# Editing a nanobody against a CFEM domain-containing protein

The target was a CFEM domain-containing protein from Hypocreomycetidae.

Target sequence: MHLTAAIVAFCAIAVSAQDLGGLPECAKPCFIDNFPKSGCSNPNDYSCLCQSKNYIEAVTGCVVQKCQGTDLLDARQWAAEKCKAAGHPI

Starting nanobody, numbered sequentially along the chain: QVQLVESGGGVVQAGGSLRLSCAASGSTDSIFWYAWYRQAPGNVRRLVAAILVKDGVTNYEDSVRGRFTISRDNAENTVSLQMNSLKPEDTAIYYCNVNLGWRGLFSEDDSWGQGTQVTVSS

Predicted complex (target, then binder):
């Protein structure tokens, strides 16, 4: 049991269903908080997310601002693989 | 296609300064961000600094924060790295890099310059 009350409170946000395993911690709020800008109905649908310019721009700006050094590059590799796996760039 | 040419490298005493420049040409409207990387002998290439084209948001490796400044000139499609308070540990080949297209973080479509040597003597 390694969860704390603070972690549980954070996970009460409606977008907690988004699967961000492997993404650096600094980048996770960027993906979660900007999901409403995507115009997508499913936060794990990278076929939709990877076509949303508003989402891509918002997440990119957020991650560049909040993640440093290797975390930025790891977040990029993670995000690029999600879009590649979904058939993007098309 | 984007071509990148770095300049401004050289030999400098510890505590000194250098300014690197990178001129971009070709399909420069496709650039999402500019970055500088460096590679010390026997090491992997590591990010030093990046700047987003759209809004100028910057990112720095911790070891250079406060000493290095990345900046961009839209009119000339150039990016610069002002390097102050140089240390022997900053000795490396410095590479200009661009991320291309509109997908930013979600793409690894990059172009690279040939590199410019920076040597900081103690």
């Amino acid at each position: 049991m390694h969860l704390t009350a603070a972690i549980v409170a954070f996970c009460a946000i409606a977008v907690s269903a988004q699967d961000l395993g492997g993404l650096p911690e600094c980048a996770k709020p960027c993906f979660i908080d900007n999901f409403p800008k995507s115009g997508c109905s499913n936060p794990n649908d990278y076929s939709c997310l990877c076509q949303s310019k508003n989402y891509i721009e918002a997440v990119t700006g957020c991650v560049v601002q909040k993640c440093q050094g290797t975390d930025l590059l790891d977040a990029r590799q993670w995000a690029a693989e999600k879009c590649k796996a979904a058939g993007h760039p098309i | 296609q984007v071509q990148l040419v770095e300049s401004g490298g050289g030999v400098v005493q510890a505590g000194g300064s250098l300014r690197l420049s990178c001129a971009a040409s070709g399909s420069t409207d496709s650039i999402f961000w500019y970055a500088w990387y460096r590679q010390a002998p026997g090491n992997v290439r590591r990010l030093v600094a990046a700047i987003l084209v759209k809004d100028g948001v910057t990112n720095y490796e911790d070891s250079v924060r406060g000493r290095f400044t990345i900046s961009r000139d839209n009119a000339e499609n150039t990016v610069s790295l002002q390097m102050n308070s140089l240390k022997p540990e900053d000795t490396a080949i410095y590479y200009c890099n661009v991320n291309l297209g509109w997908r930013g973080l979600f793409s690894e479509d990059d172009s690279w310059g040939q590199g410019t040597q920076v040597t900081v003597s103690s």

All structures and binding changes here were computed predictions, and none was checked by experiment.

## 1. Val57Ile and Asp110Glu

The binder's Val57, in CDR2, packed against target Val64 and Gln65, while Asp110, in CDR3, formed a salt bridge with target Arg76. The computed binding call for the pair was a gain.

Ile57 kept only the contact with target Gln65, Glu110 preserved the bridge, and binder Arg103 picked up target Ile56. Both edits lengthened a side chain without changing its character, which may have improved the fit, though the contacts offered no clear explanation. The pair became part of the baseline.

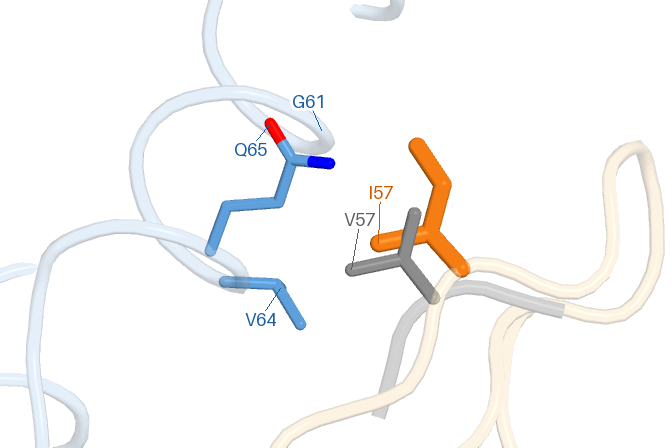
Val57Ile beside target Gly61, Val64 and Gln65, with the old side chain gray, the new one orange and target residues blue. Dashes in these pictures mark polar contacts in a single prediction; the discussion ignores those that don't recur across predictions.

## 2. Asn59Ser and Leu105Gln

Asn59, in CDR2, hydrogen-bonded to the backbone of target Val64 and Cys67. Leu105, in CDR3, sat among target Phe31, Thr60, Val63, Arg76 and Ala79. Given these edits, the variant was expected to fall far short of the baseline.

No reliable pose emerged. Shortening a hydrogen-bonding side chain and putting an amide into a largely nonpolar pocket could each have contributed.

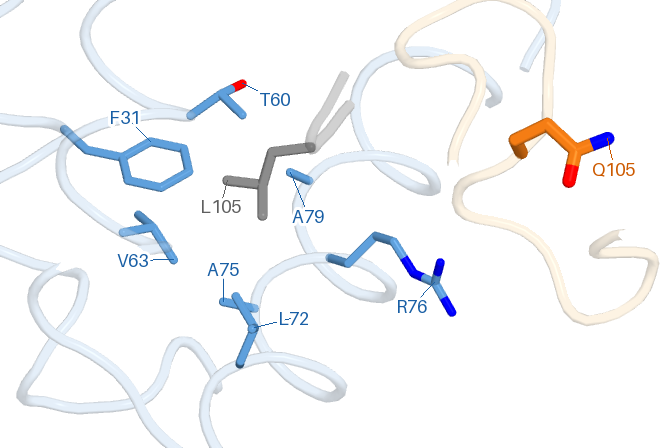
Leu105Gln overlaid on the earlier pose, near target Phe31, Thr60, Val63 and Ala79.

## 3. Leu52Tyr and Ser107Ala

Leu52, in CDR2, touched target Val64, and Ser107, in CDR3, touched target Ile90. In the modelled complex, the pair was strongly affinity-reducing.

Tyr52 reached target Thr60 as well as Val64, while Ala107 only grazed the surface. Although other contacts appeared, binder Trp33 lost target Thr60 and binder Phe106 lost target Tyr55. The tyrosine may have displaced neighbouring packing, but its effect was not isolated.

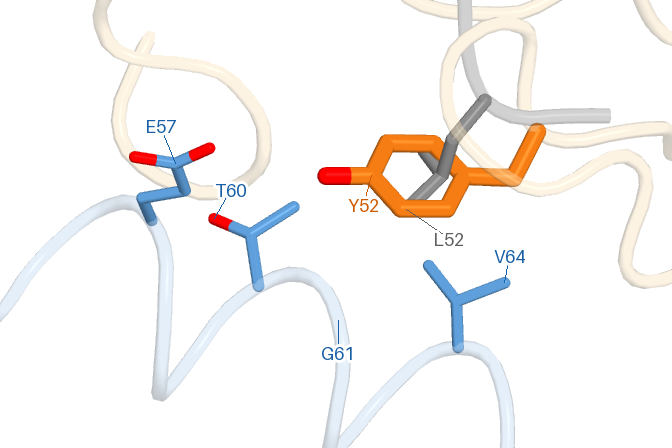
Leu52Tyr with target Glu57, Thr60, Gly61 and Val64.

## 4. Asn59Ile

This edit replaced only the CDR2 amide that bonded to the backbone of target Val64 and Cys67. The predicted verdict was severely detrimental.

The variant could not be placed with confidence. Isoleucine is close to asparagine in size, but its branched side chain cannot hydrogen-bond, so the polar contacts probably mattered.

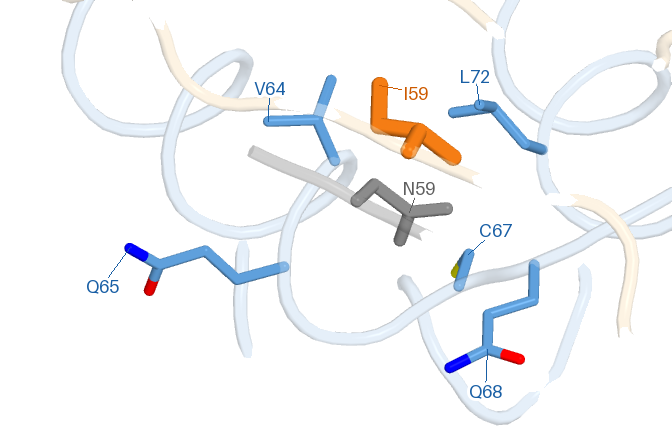
Asn59Ile with target Val64, Gln65 and Cys67.

## 5. Phe106His

Phe106, in CDR3, nestled among target Phe31, Tyr55, Ile56, Val59, Ala79 and Cys83. As a result of the edit, predicted affinity fell sharply.

The binding geometry became uncertain. Histidine kept a ring, but a smaller, more polar one that likely suited this hydrophobic pocket poorly.

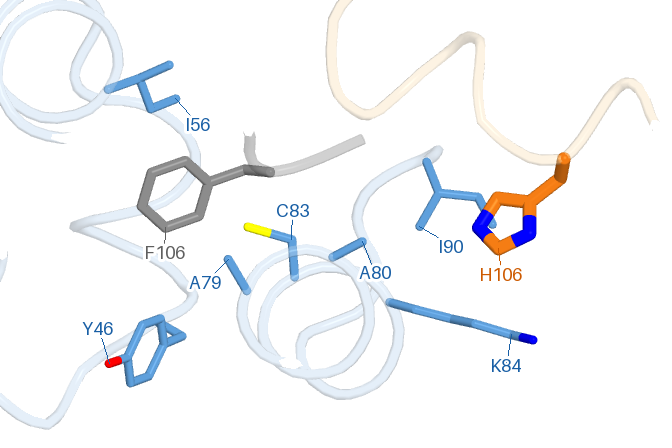
Phe106His overlaid on the earlier pose, near target Ile56, Ala79 and Cys83.

## 6. Asn59Ser and Asp109Pro

Binder Asn59 held the backbone of target Val64 and Cys67, whereas Asp109, in CDR3, only brushed target Ile90. The computed call was a large loss.

Ser59 bonded to the backbone of target Cys67 and Gly69, and Pro109 met target Arg76. Binder Lys54 lost its salt bridge to target Glu57, and binder Arg103 its bond to target Cys50. Either the shorter serine or the rigid proline may have shifted the interface.

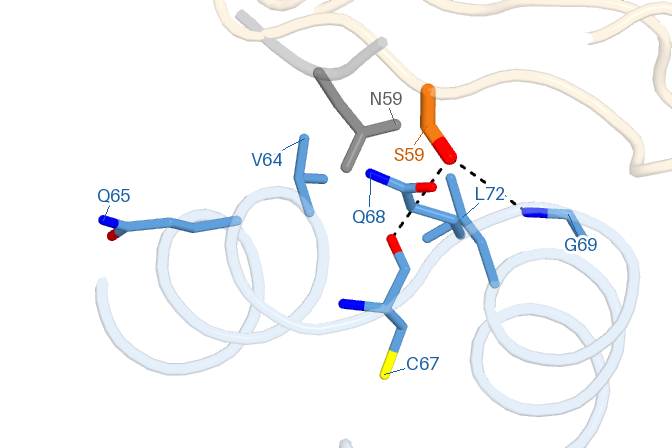
Asn59Ser with target Val64, Cys67 and Gly69.

## 7. Leu105Tyr and Ser107Tyr

In CDR3, Leu105 filled the pocket by target Phe31 and Val63, and Ser107 lay against target Ile90. With both tyrosines, the variant was expected to bind far less well than the baseline.

There was no dependable pose to inspect. The bulky rings may have crowded the loop out of its site.

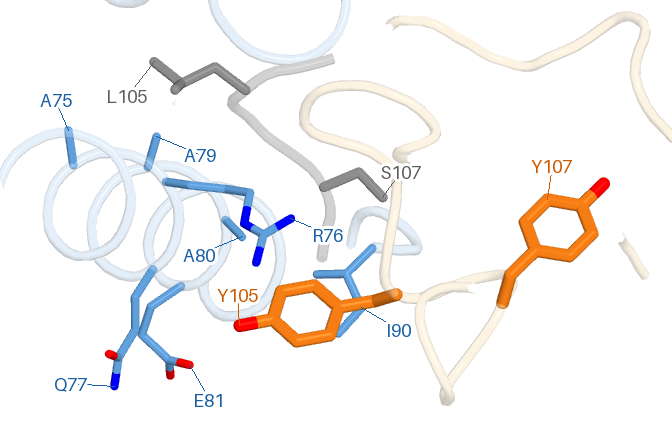
Leu105Tyr and Ser107Tyr overlaid on the earlier pose, near target Arg76, Ala79, Ala80 and Ile90.

## 8. Ile57Gln and Arg103Tyr

Binder Ile57 rested on target Gln65. Arg103, in CDR3, bonded to the backbone of target Cys50 and touched target Ile56. Together the edits were predicted to reduce affinity greatly.

Gln57 made only glancing contact. Tyr103 packed against target Ile56 and Ile90 but lacked the backbone bond, and binder Trp102 lost target Gln51. The ring's packing apparently did not cover the losses.

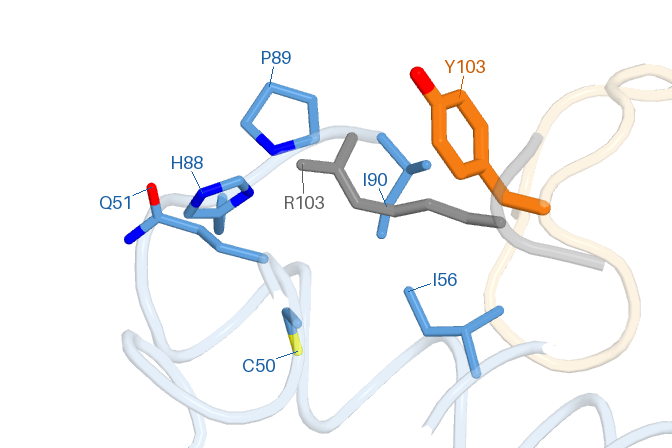
Arg103Tyr with target Cys50, Ile56 and Ile90.

## 9. Gly104His and Leu105Gln

Gly104, in CDR3, skimmed target Ile56 and Thr60, next to binder Leu105 in its nonpolar pocket. The computed verdict was highly detrimental.

No trustworthy placement was found. Burying glutamine was again a plausible cost, and histidine may have disturbed a turn that needed glycine's flexibility.

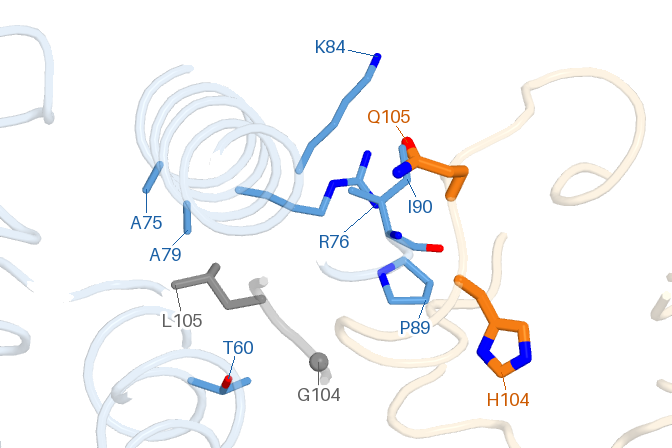
Gly104His and Leu105Gln overlaid on the earlier pose, near target Thr60, Arg76 and Ala79.

## 10. Ser107Pro and Glu110Asp

Binder Ser107 touched target Ile90, and binder Glu110 paired with target Arg76. With these edits, modelled affinity dropped steeply.

The pose was unresolved. Aspartate had made the same salt bridge in the starting design, so proline, which restricts the backbone and removes its amide hydrogen, seemed the likelier cause, though it was not tested alone.

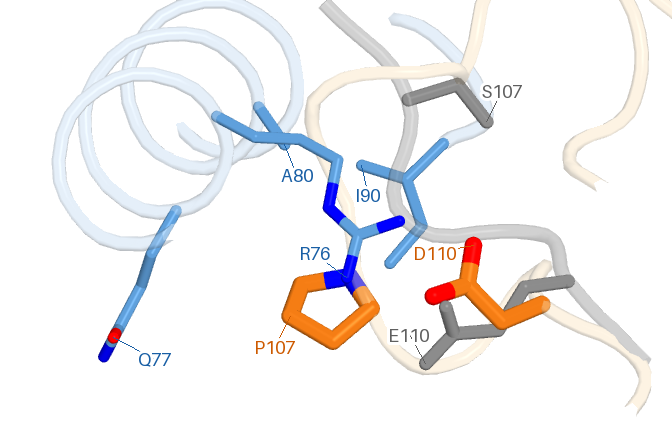
Ser107Pro and Glu110Asp overlaid on the earlier pose, near target Arg76, Ala80 and Ile90.

## 11. Phe106Ala

This edit removed the CDR3 ring lodged among target Phe31, Tyr55, Val59 and their neighbours. The binding prediction was a heavy loss.

Ala106 merely grazed target Ile90, and binder Leu105 lost target Phe31. Together with the histidine result, this suggested that the pocket needed both bulk and hydrophobicity.

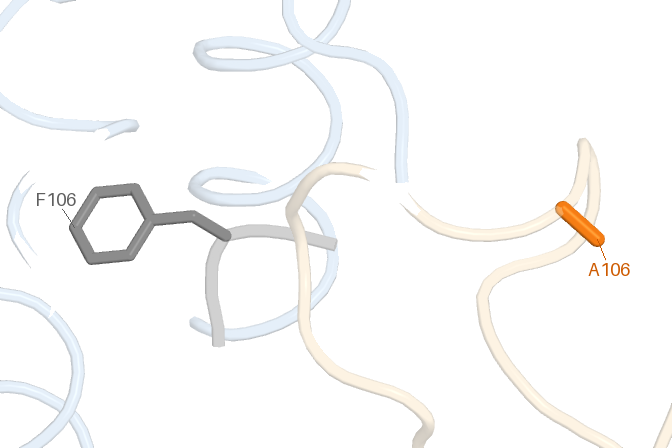
Phe106Ala with the old binder overlaid on the new pose and no target residue near enough to draw.

## 12. Asn99Met and Arg103Met

In CDR3, Asn99 scarcely reached target Arg76, while Arg103 engaged target Ile56 and the Cys50 backbone. Given both methionines, the variant was expected to trail the baseline by a wide margin.

Met99 packed against target Arg76, and Met103 against target Ile56, Cys83, His88 and Ile90. However, the backbone bond vanished, binder Trp33 lost target Thr60 and Arg76, and binder Glu108 approached the like-charged target Glu81. These costs may have outweighed the added packing.

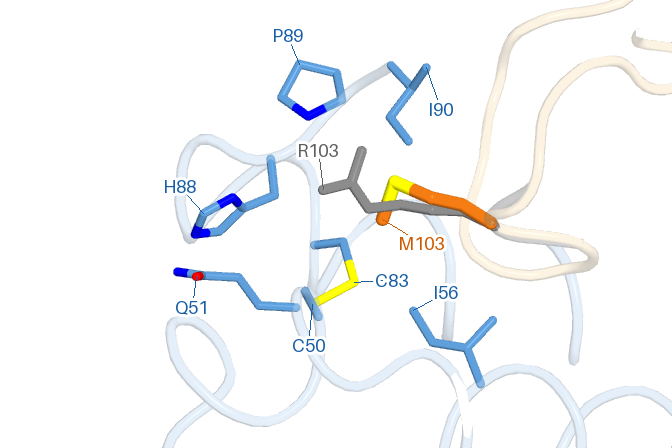
Arg103Met with target Cys50, Ile56, Cys83, His88 and Ile90.

## 13. Arg103Tyr and Leu105Phe

Binder Arg103 bonded to target Cys50, and binder Leu105 reached target Phe31 while its backbone bonded to target Thr60. In the modelled complex the pair was affinity-reducing, though less severely than the earlier losses.

Tyr103 traded the Cys50 bond for one to target His88. Phe105 stayed near target Val63 and Ala79 but lost the Phe31 contact and the Thr60 bond. Hydrophobicity may have softened the cost of a poorer shape.

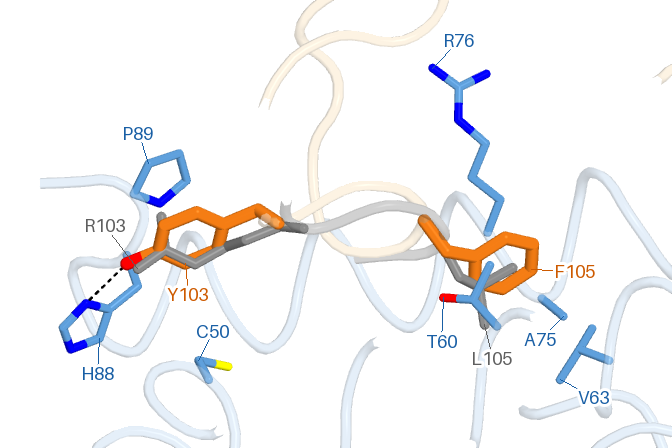
Arg103Tyr and Leu105Phe with target Cys50, Thr60, Val63 and His88.

## 14. Trp33Phe

Trp33, in CDR1, lay across target Thr60, Val64 and Arg76. The predicted verdict was beneficial.

Phe33 kept target Thr60 and Val64 and exchanged Arg76 for Leu72. Binder Phe32 gained target Glu57, and framework Arg46 and Leu47 met target Gly69, the latter through a backbone-to-backbone hydrogen bond. The smaller ring probably let the binder settle closer. Phe33 joined the baseline.

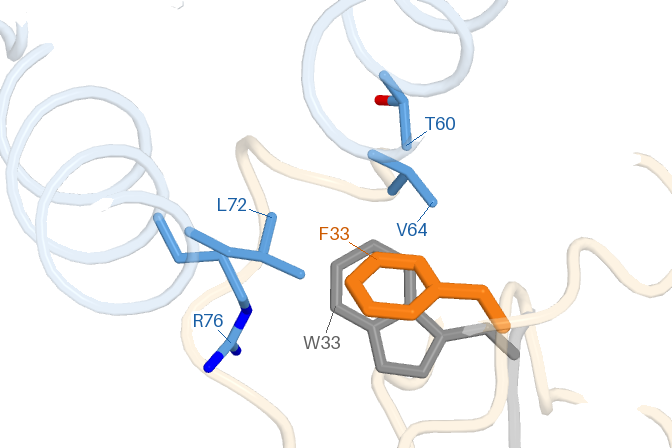
Trp33Phe with target Thr60, Val64, Leu72 and Arg76.

## 15. Leu105Ile and Glu108Ser

Binder Leu105 occupied its usual pocket, now also touching target Ala75. Glu108, in CDR3, bridged to target Lys84 but sat close to target Glu81. As a result of the edits, predicted affinity increased.

Ile105 gave up target Ala75 but kept the other pocket contacts, including Phe31 and the Thr60 bond. Ser108 only brushed target Ala80 and Pro89. Relief of charge repulsion, a better aliphatic fit or both could have explained the gain. Both edits were carried forward.

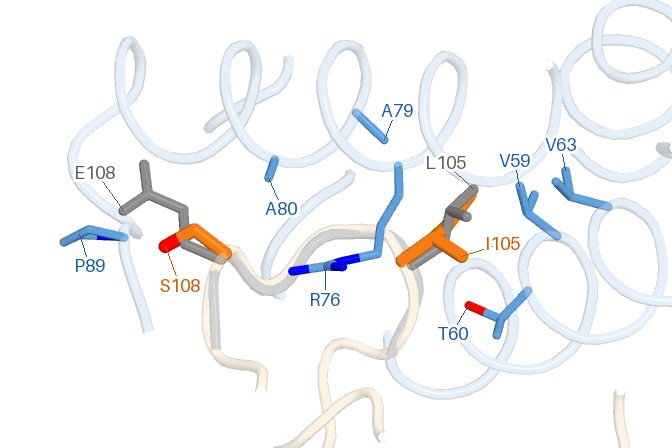
Leu105Ile and Glu108Ser with target Thr60, Val63, Ala79, Ala80 and Pro89.

## 16. Arg103Ser and Ile105Ser

Binder Arg103 now bonded to target Gln51 and the backbone of Cys50 and Ile90, while binder Ile105 filled the pocket by target Phe31. The computed call was a major loss.

Ser103 hardly reached target Ile90, Ser105 had no consistent partner, and binder Phe106 lost target Phe31. Serine was probably too short to replace arginine's reach or isoleucine's packing.

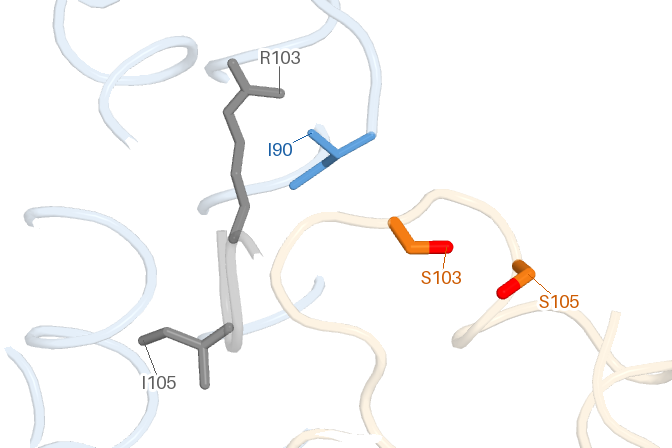
Arg103Ser and Ile105Ser near target Ile90, with the old binder overlaid on the new pose.

## 17. Ser107Trp

In this baseline, binder Ser107 made only light contact with target Ala80. Given tryptophan, the variant was expected to bind far more weakly.

Trp107 packed against target Pro89 and Ile90, but binder Arg103 lost its bonds to target Gln51 and Ile90 and its packing with His88. The ring appeared to compete with arginine for the target's C-terminal tail.

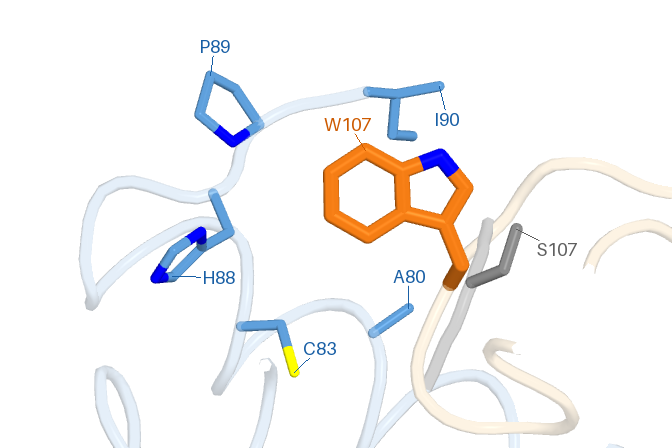
Ser107Trp with target Ala80, His88, Pro89 and Ile90.

## 18. Gly104Lys and Ser108Ala

Both CDR3 residues made faint contacts, Gly104 with target Ile56 and Thr60, and Ser108 with target Ala80 and Pro89. For the modelled complex, the change was strongly affinity-reducing.

Lys104 grazed target Ile90, and Ala108 grazed target Gln77. Binder Lys54, Asn59 and Arg103 lost polar links to target Glu57, Gln65 and Cys50, respectively. Replacing glycine may have reshaped the loop and shifted the binder, though the alanine could have contributed.

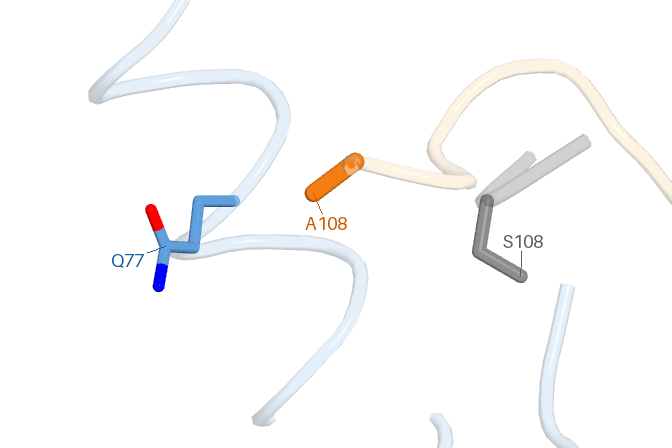
Ser108Ala near target Gln77, with the old binder overlaid on the new pose.

## The resulting design

The best design came from step 15 and carried Trp33Phe, Val57Ile, Leu105Ile, Glu108Ser and Asp110Glu. It was predicted to bind far better than the start, with a confidently modelled interface.

Final sequence: QVQLVESGGGVVQAGGSLRLSCAASGSTDSIFFYAWYRQAPGNVRRLVAAILVKDGITNYEDSVRGRFTISRDNAENTVSLQMNSLKPEDTAIYYCNVNLGWRGIFSSDESWGQGTQVTVSS

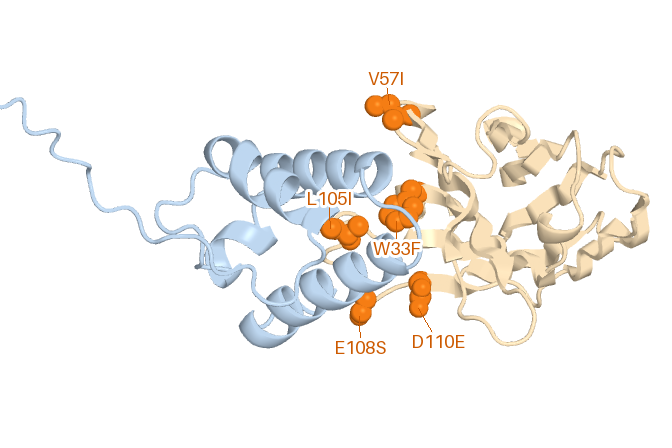
The final complex, with the target pale blue, the binder pale orange and the changed side chains as orange spheres.

## What this target wants from a binder

The predictions favored a hydrophobic CDR3 anchor between the target's helices: phenylalanine at binder position 106 and an aliphatic residue at 105, both reaching target Phe31. Beside it, phenylalanine did better than tryptophan at binder position 33.

Around that core, they favored binder Asn59 and Arg103 for hydrogen bonds to the target backbone. The best design also kept salt bridges from binder Lys54 to target Glu57 and from binder Glu110 to target Arg76, along with a small Gly104 and serines at 107 and 108.

The clearest things to avoid were a smaller or more polar residue at binder position 106, a nonpolar one at 59 and bulk at 107. Paired edits also argued against polar or aromatic residues at 105, proline at 107 or 109, and replacing Arg103 or Gly104. Extra packing generally brought no predicted benefit when it displaced existing hydrogen bonds.